A glutamate sits on a loop of the tautomerase YrdN, its charged side chain next to a valine and a proline. That loop and the neighboring helices, which mix leucines and a tyrosine with charged residues, form the site addressed by the nanobody studied here. Every structure and every effect on binding described below is computed, not measured.

Target sequence: MPLLHFHMLEGRTDTEIKTLLDAAHEAMLEAFEVPRGDRYQLVSEYKPSRMIVEDTGLGIPRTEKVVVVQMFSRPRGEEKTALFYKLLTEYLEKECGISSSDVMVSVVENEDAHWSFGLGRAQFLTGELGGK

Starting nanobody: EVQLVESGGGLVQPGGSLTLSCAASGSIAEFSLMAWYRQAPGKKRELVAGIFRRGVTEYMDSVKGRFTISRDNAKNSVYLQMNSLRAEDTAVYYCAARYLTYDDVSYYWGQGTLVTVSS

Backbone model:
């Protein structure tokens, strides 16, 4: 049940954002082997002065298409997480024309107790949701 | 339900080549992953190679550069070309398909085909 927050510059249409979110969802499903209904995506748009993404000297050129993806997830392991980076960049390039140099991801891992999908319950602890 | 049938296994000398085939009883276009797994005696089943619906491939480290996965959606078939075979490649090879629904994840498995690499 990853929660994804997409940070991007202003300028994309609703259709372009939908295409981006659909492609990212497919990458997440395939990497983490989760049902299609495991979809939790937020978008924030910024004026250029409010979104600064450099490269720490790695030689990664950014353009106005830059997207920062924050993901909250229970542990998925190093291999599946690396697969997610690969699929995400492949699908965003193919479907959205976004270069892999414009995609930054940071993952925060948490535990069963740190999720409430609603109704004031922790559905992983009540047994309403199982492992994935 | 889709049935998967592997073929192409056999006995081969080290350095040799084999092509494994997996024929599906129905369309493979909608599976999120078509993959080859293998299991040597006394070992866990492990992913060897996978091809995702949109064509991205993954390989385990020990087979990179030697094995190639491919798919032919028109023939509902998946292939594993195995080159430069080594004794440690000896295993039963299984074709697998992963299907994702709104609320579930399903795997379909073939019966397996034995590959033996021996001098």

Residues are numbered sequentially along each chain, not by an antibody scheme. In the starting model, the binder's CDR2 lies against the helices, while its CDR3 follows the target loop from that glutamate, Glu33, to Gly37. Each design is made from, and compared with, the best one so far, called the incumbent.

## Design 1: Ring size at position 52

F52W enlarges the binder's Phe52, a CDR2 residue that rests against target Glu30, Leu83 and Leu87. The design comes out behind in the prediction. No reliable binding geometry emerges, so the cause is uncertain, but the indole may be too bulky for the space a phenyl ring fills.

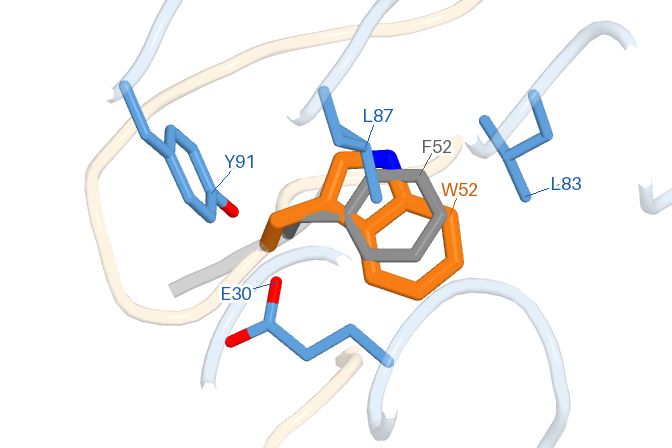
F52W beside target Glu30, Leu83, Leu87 and Tyr91, with the old side chain gray, the new one orange and target residues blue, as in all the close-ups. Throughout, dashed lines are the polar contacts of just the one model drawn; the description keeps to bonds found in a majority of the models.

## Design 2: Three tyrosines

R53Y+T57Y+R98Y alters both binding loops. The binder's Arg53 forms a salt bridge with target Glu26, though it also lies near the like charge of Arg36, and Thr57 makes a backbone hydrogen bond to target Lys86. In CDR3, Arg98 lies against target Glu30 and Glu33, hydrogen bonding to the backbone of the first and pairing with the charge of the second.

The predicted loss is large, and the complex cannot be modelled with confidence. Removing two cations from an acidic surface is a plausible cause, although no single substitution can be blamed.

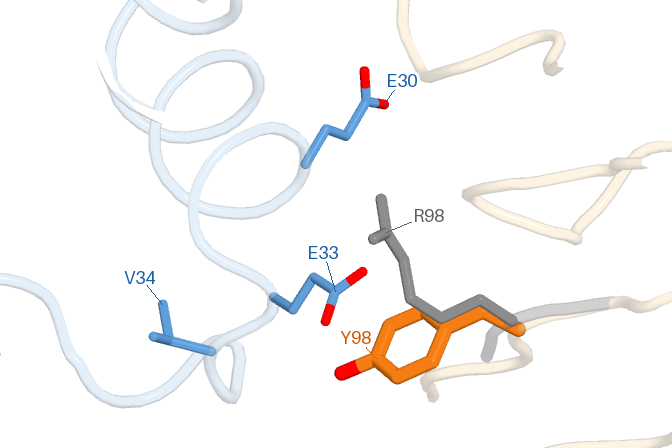
R98Y, overlaid on the earlier design's pose, near target Glu30, Glu33 and Val34.

## Design 3: An arginine and two threonines

R54N+T57W+T101M replaces the binder's Arg54, which leans on target Tyr91 and forms a salt bridge with Glu95, along with Thr57 and Thr101, whose backbones bond to target Lys86 and Arg36 respectively. This design underperforms badly in silico. Its placement is unresolved, and either the missing ion pair or the bulk added at the threonines could be responsible.

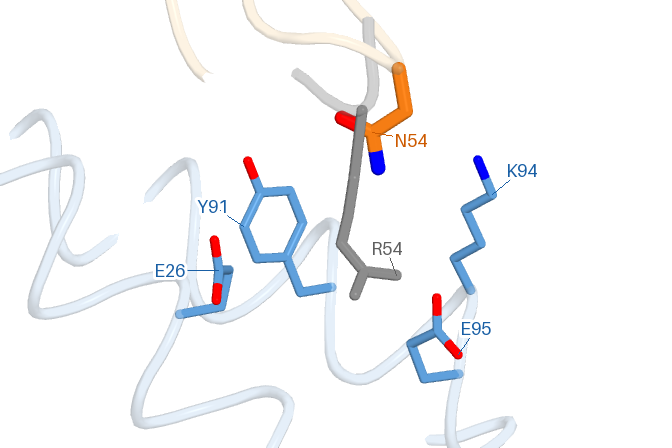
R54N, superposed on the earlier pose, with target Glu26, Tyr91, Lys94 and Glu95.

## Design 4: Tryptophan at position 98

R98W changes only the binder arginine that engages target Glu30 and Glu33. The prediction puts it far behind the starting design, with no dependable docking. A rigid, neutral indole cannot pair with a carboxylate as a guanidinium does, so lost charge, added bulk or both may explain the result.

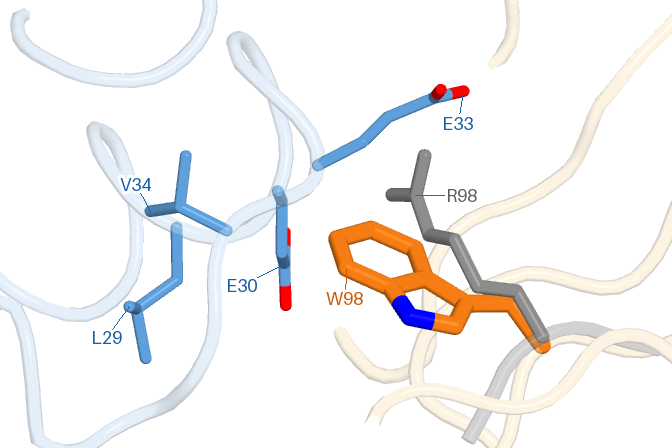
R98W, placed on the earlier pose, among target Leu29, Glu30, Glu33 and Val34.

## Design 5: A leucine isomer

L100I moves the branch point of the binder's Leu100, which touches target Leu29 and makes a backbone hydrogen bond to Arg36. The result is a predicted gain, and this design becomes the incumbent.

Ile100 keeps the contact with target Leu29 and adds packing against Pro35 and Arg36, although the hydrogen bond is no longer seen. Branching nearer the backbone probably fits the contour of the target loop more closely, with no increase in size.

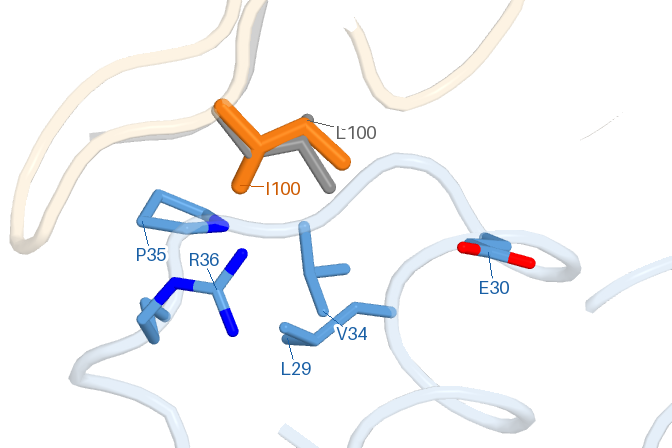
L100I with target Leu29, Val34, Pro35 and Arg36.

## Design 6: Methionine at position 98

R98M puts a flexible, neutral chain in place of the binder arginine that bonds to the backbone of target Glu30 and pairs with Glu33. A large predicted loss follows, and the nanobody has no well-defined position. Since methionine is slender, crowding is an unlikely cause, and suspicion falls on the lost charge and hydrogen bond.

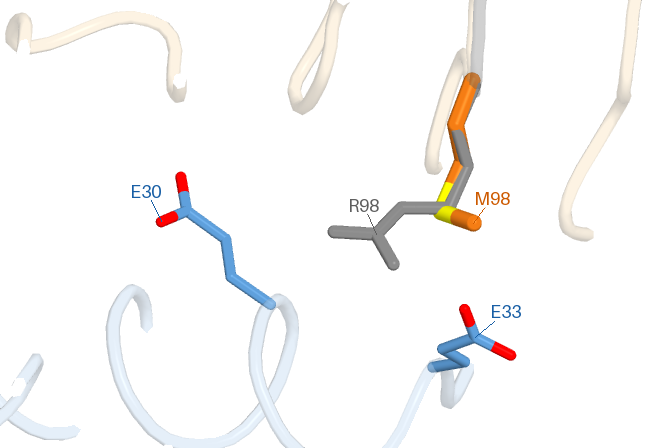
R98M, overlaid on the earlier pose, facing target Glu30 and Glu33.

## Design 7: Proline in CDR3

V105P replaces the binder's Val105, which makes nonpolar contact with target Val34 and Pro35. In silico, the design falls far short of the incumbent. No trustworthy contacts are available to explain why, but proline restricts the backbone and removes an amide hydrogen, which could distort CDR3.

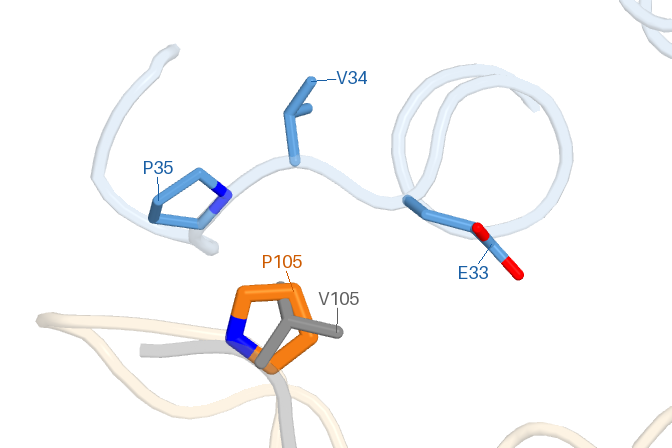
V105P next to target Glu33, Val34 and Pro35.

## Design 8: Positions 52, 98 and 100

F52K+R98V+I100L puts a charge where the binder's Phe52 meets target Glu30, Leu83 and Leu87, removes the arginine paired with target Glu33, and restores leucine where Ile100 meets target Leu29, Pro35 and Arg36. The combination comes out far behind in the prediction, without a credible bound arrangement. All three substitutions may contribute, as lysine is a poor partner for leucines, valine cannot form a salt bridge, and the reversion undoes an earlier gain.

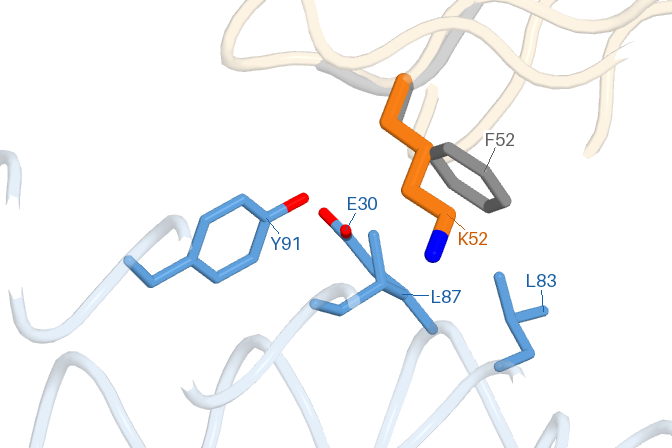
F52K, superposed on the earlier pose, with target Glu30, Leu83, Leu87 and Tyr91.

## Design 9: Asparagine at position 102

Y102N removes the ring of the binder's Tyr102, a residue that rests on target Gly37 and shares a main-chain hydrogen bond with it. The prediction is essentially unchanged, so the incumbent stays. Asn102 loses the packing but keeps the bond, which suggests that the backbone matters more here than the ring.

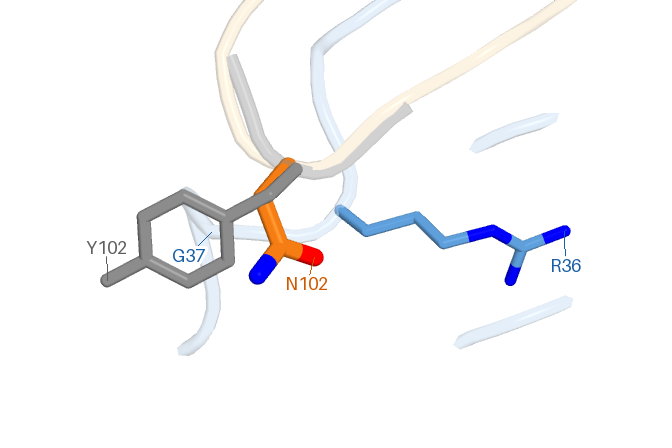
Y102N beside target Arg36 and Gly37.

## Design 10: Isoleucine at position 58

E58I removes a charge from CDR2, where the binder's Glu58 touches target Leu83 and forms a salt bridge with Lys86. The design outperforms the incumbent in silico and replaces it, so E58I is carried forward with L100I.

Ile58 lies against target Lys86. Elsewhere, the binder's Ile100 gains a backbone hydrogen bond to target Arg36, while Thr57 loses its bond to target Lys86. Surface salt bridges often yield little once desolvation is paid for, and the methylenes of lysine offer a nonpolar surface. The gain may reflect this exchange or a small shift of the whole interface.

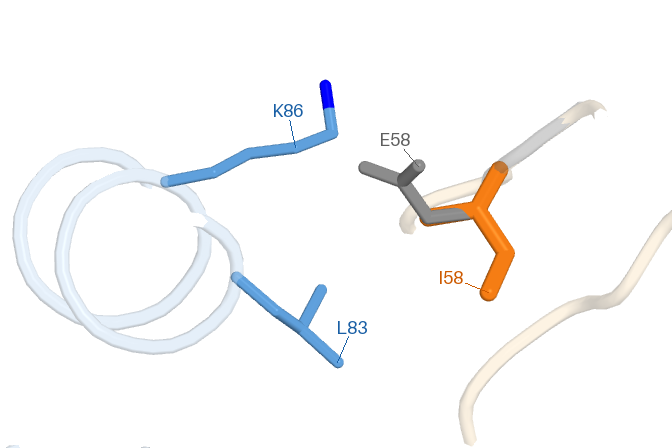
E58I with target Leu83 and Lys86.

## Design 11: A charge reversal in CDR1

E30R concerns the binder's own Glu30, which has no persistent contact with the target. The design comes out about level in the prediction and is not retained. The arginine finds no lasting partner either, suggesting that positive charge does little at this distance from the target's acids.

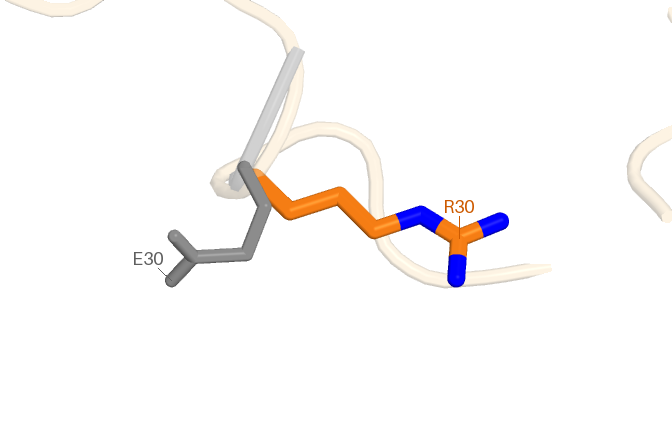
E30R in the binder, with no target residue near enough to be drawn.

## Design 12: Redistributing arginines

E30R+R54L+R98M combines that reversal with the removal of two binder arginines: Arg54, now resting on target Glu26 and Tyr91, and Arg98, still engaging target Glu30 and Glu33. The predicted loss is large, and no convincing complex forms. The effect of R54L cannot be separated, but R98M was costly alone, and an arginine at binder position 30 apparently fails to compensate in this combination.

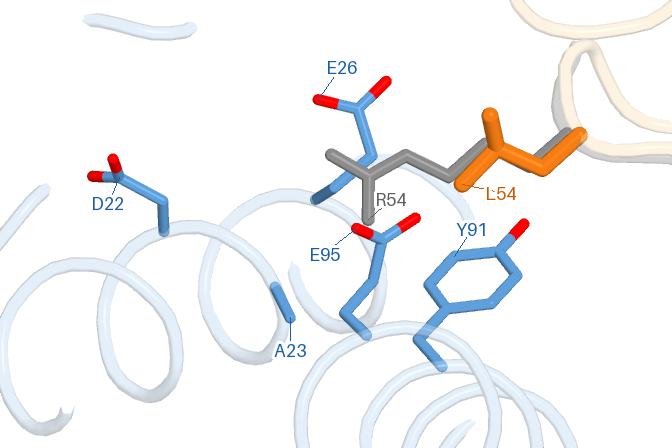
R54L, placed on the earlier pose, near target Glu26, Tyr91 and Glu95.

## Design 13: Smaller side chains

F52V+R53M+I100V trims three binder residues. Phe52 sits against target Glu30, Leu83 and Leu87, Arg53 pairs with target Glu26, and Ile100 touches target Leu29 and Pro35 while bonding to Arg36. The design underperforms by a wide margin in silico.

Val52 meets target Glu30 and Tyr91 but neither leucine, Met53 only grazes target Glu30, and Val100 contacts target Pro35 and Arg36 without reaching Leu29. The binder's Val105 also loses a contact with target Glu33. Thinner packing and the missing salt bridge probably share the blame.

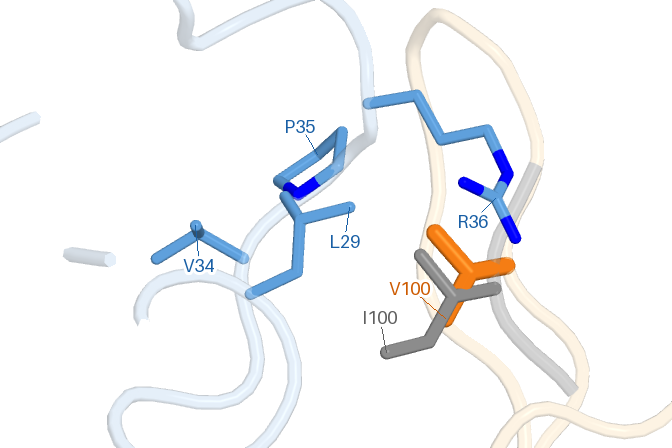
I100V among target Leu29, Val34, Pro35 and Arg36.

## Design 14: CDR1 and position 98

A29T+L33K+R98M changes the binder's Ala29 and Leu33, neither in regular contact with the target, together with Arg98, the partner of target Glu30 and Glu33. The design comes out ahead in the prediction and becomes the incumbent with all three substitutions.

The binder's Lys33 now forms the salt bridge to target Glu33, and Met98 packs against the same glutamate. Binder Thr29 makes no consistent contact. Every earlier design lacking Arg98 fell far behind, and none had this lysine, so the likeliest reading is that target Glu33 needs a cation, which either loop can supply. That remains an inference, because L33K is never tried alone.

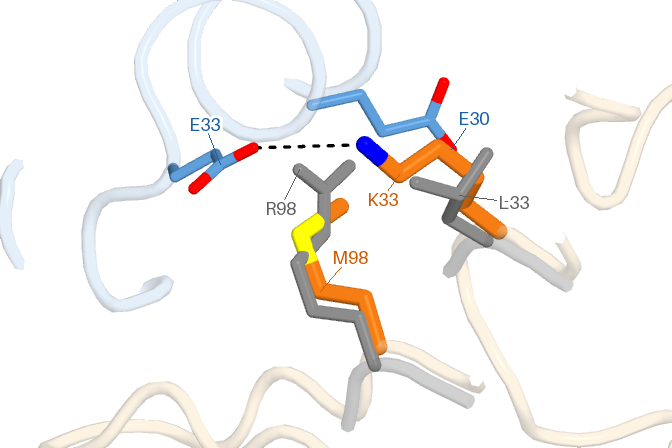
R98M and L33K with target Glu30 and Glu33.

## Design 15: A longer acid

D104E adds a methylene to the binder's Asp104, which only brushes target Pro35. The prediction shows no appreciable change, and the incumbent stands. Glu104 makes the same glancing contact, as might be expected at the rim of an interface.

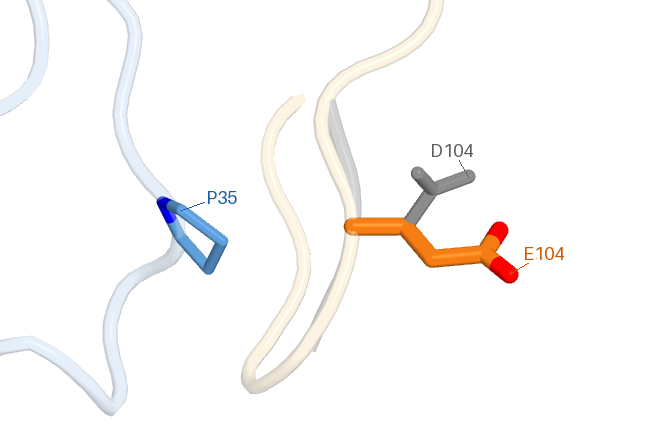
D104E near target Pro35.

## What the target asks of a binder

The best design overall is design 14, which carries A29T+L33K+E58I+R98M+L100I. It comes out far ahead of the starting nanobody in the prediction, and its interface is modelled with confidence.

Its sequence: EVQLVESGGGLVQPGGSLTLSCAASGSITEFSKMAWYRQAPGKKRELVAGIFRRGVTIYMDSVKGRFTISRDNAKNSVYLQMNSLRAEDTAVYYCAAMYITYDDVSYYWGQGTLVTVSS

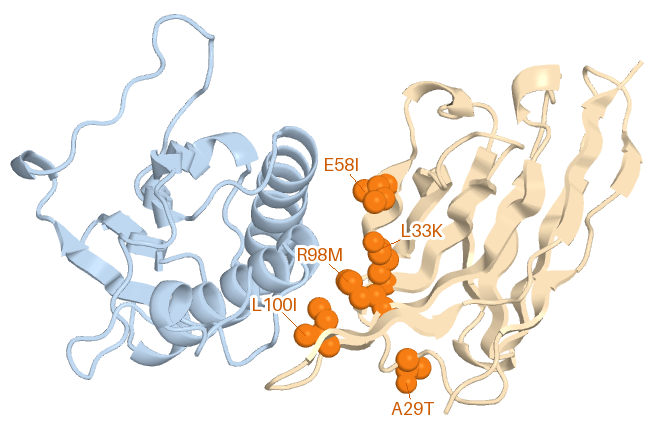
The whole final complex, with the target pale blue, the binder pale orange and the side chains that differ from the start as orange spheres.

The predictions favor a positive charge within reach of target Glu33, supplied by the binder's Arg98 or by Lys33 alongside Met98, with binder Tyr107 adding a hydrogen bond. Along the rest of the target loop, they favor isoleucine over leucine at binder position 100, valine over proline at 105, and a CDR3 backbone that lets positions 101 and 102 bond to target Arg36 and Gly37.

Against the helices, the preferred binder has Phe52 on target Leu83 and Leu87, the nonpolar Ile58 on target Leu83 and Lys86, and the untested Val56 on target Leu87, Glu90 and Tyr91. It also keeps Arg53 and Arg54, although their individual worth is unknown and neither retains its salt bridge in the final model. Binder positions 30, 102 and 104 tolerate the substitutions tried. The predictions disfavor tryptophan at position 52, proline at 105, trimming several contact residues at once and, most consistently, leaving target Glu33 without a cationic partner.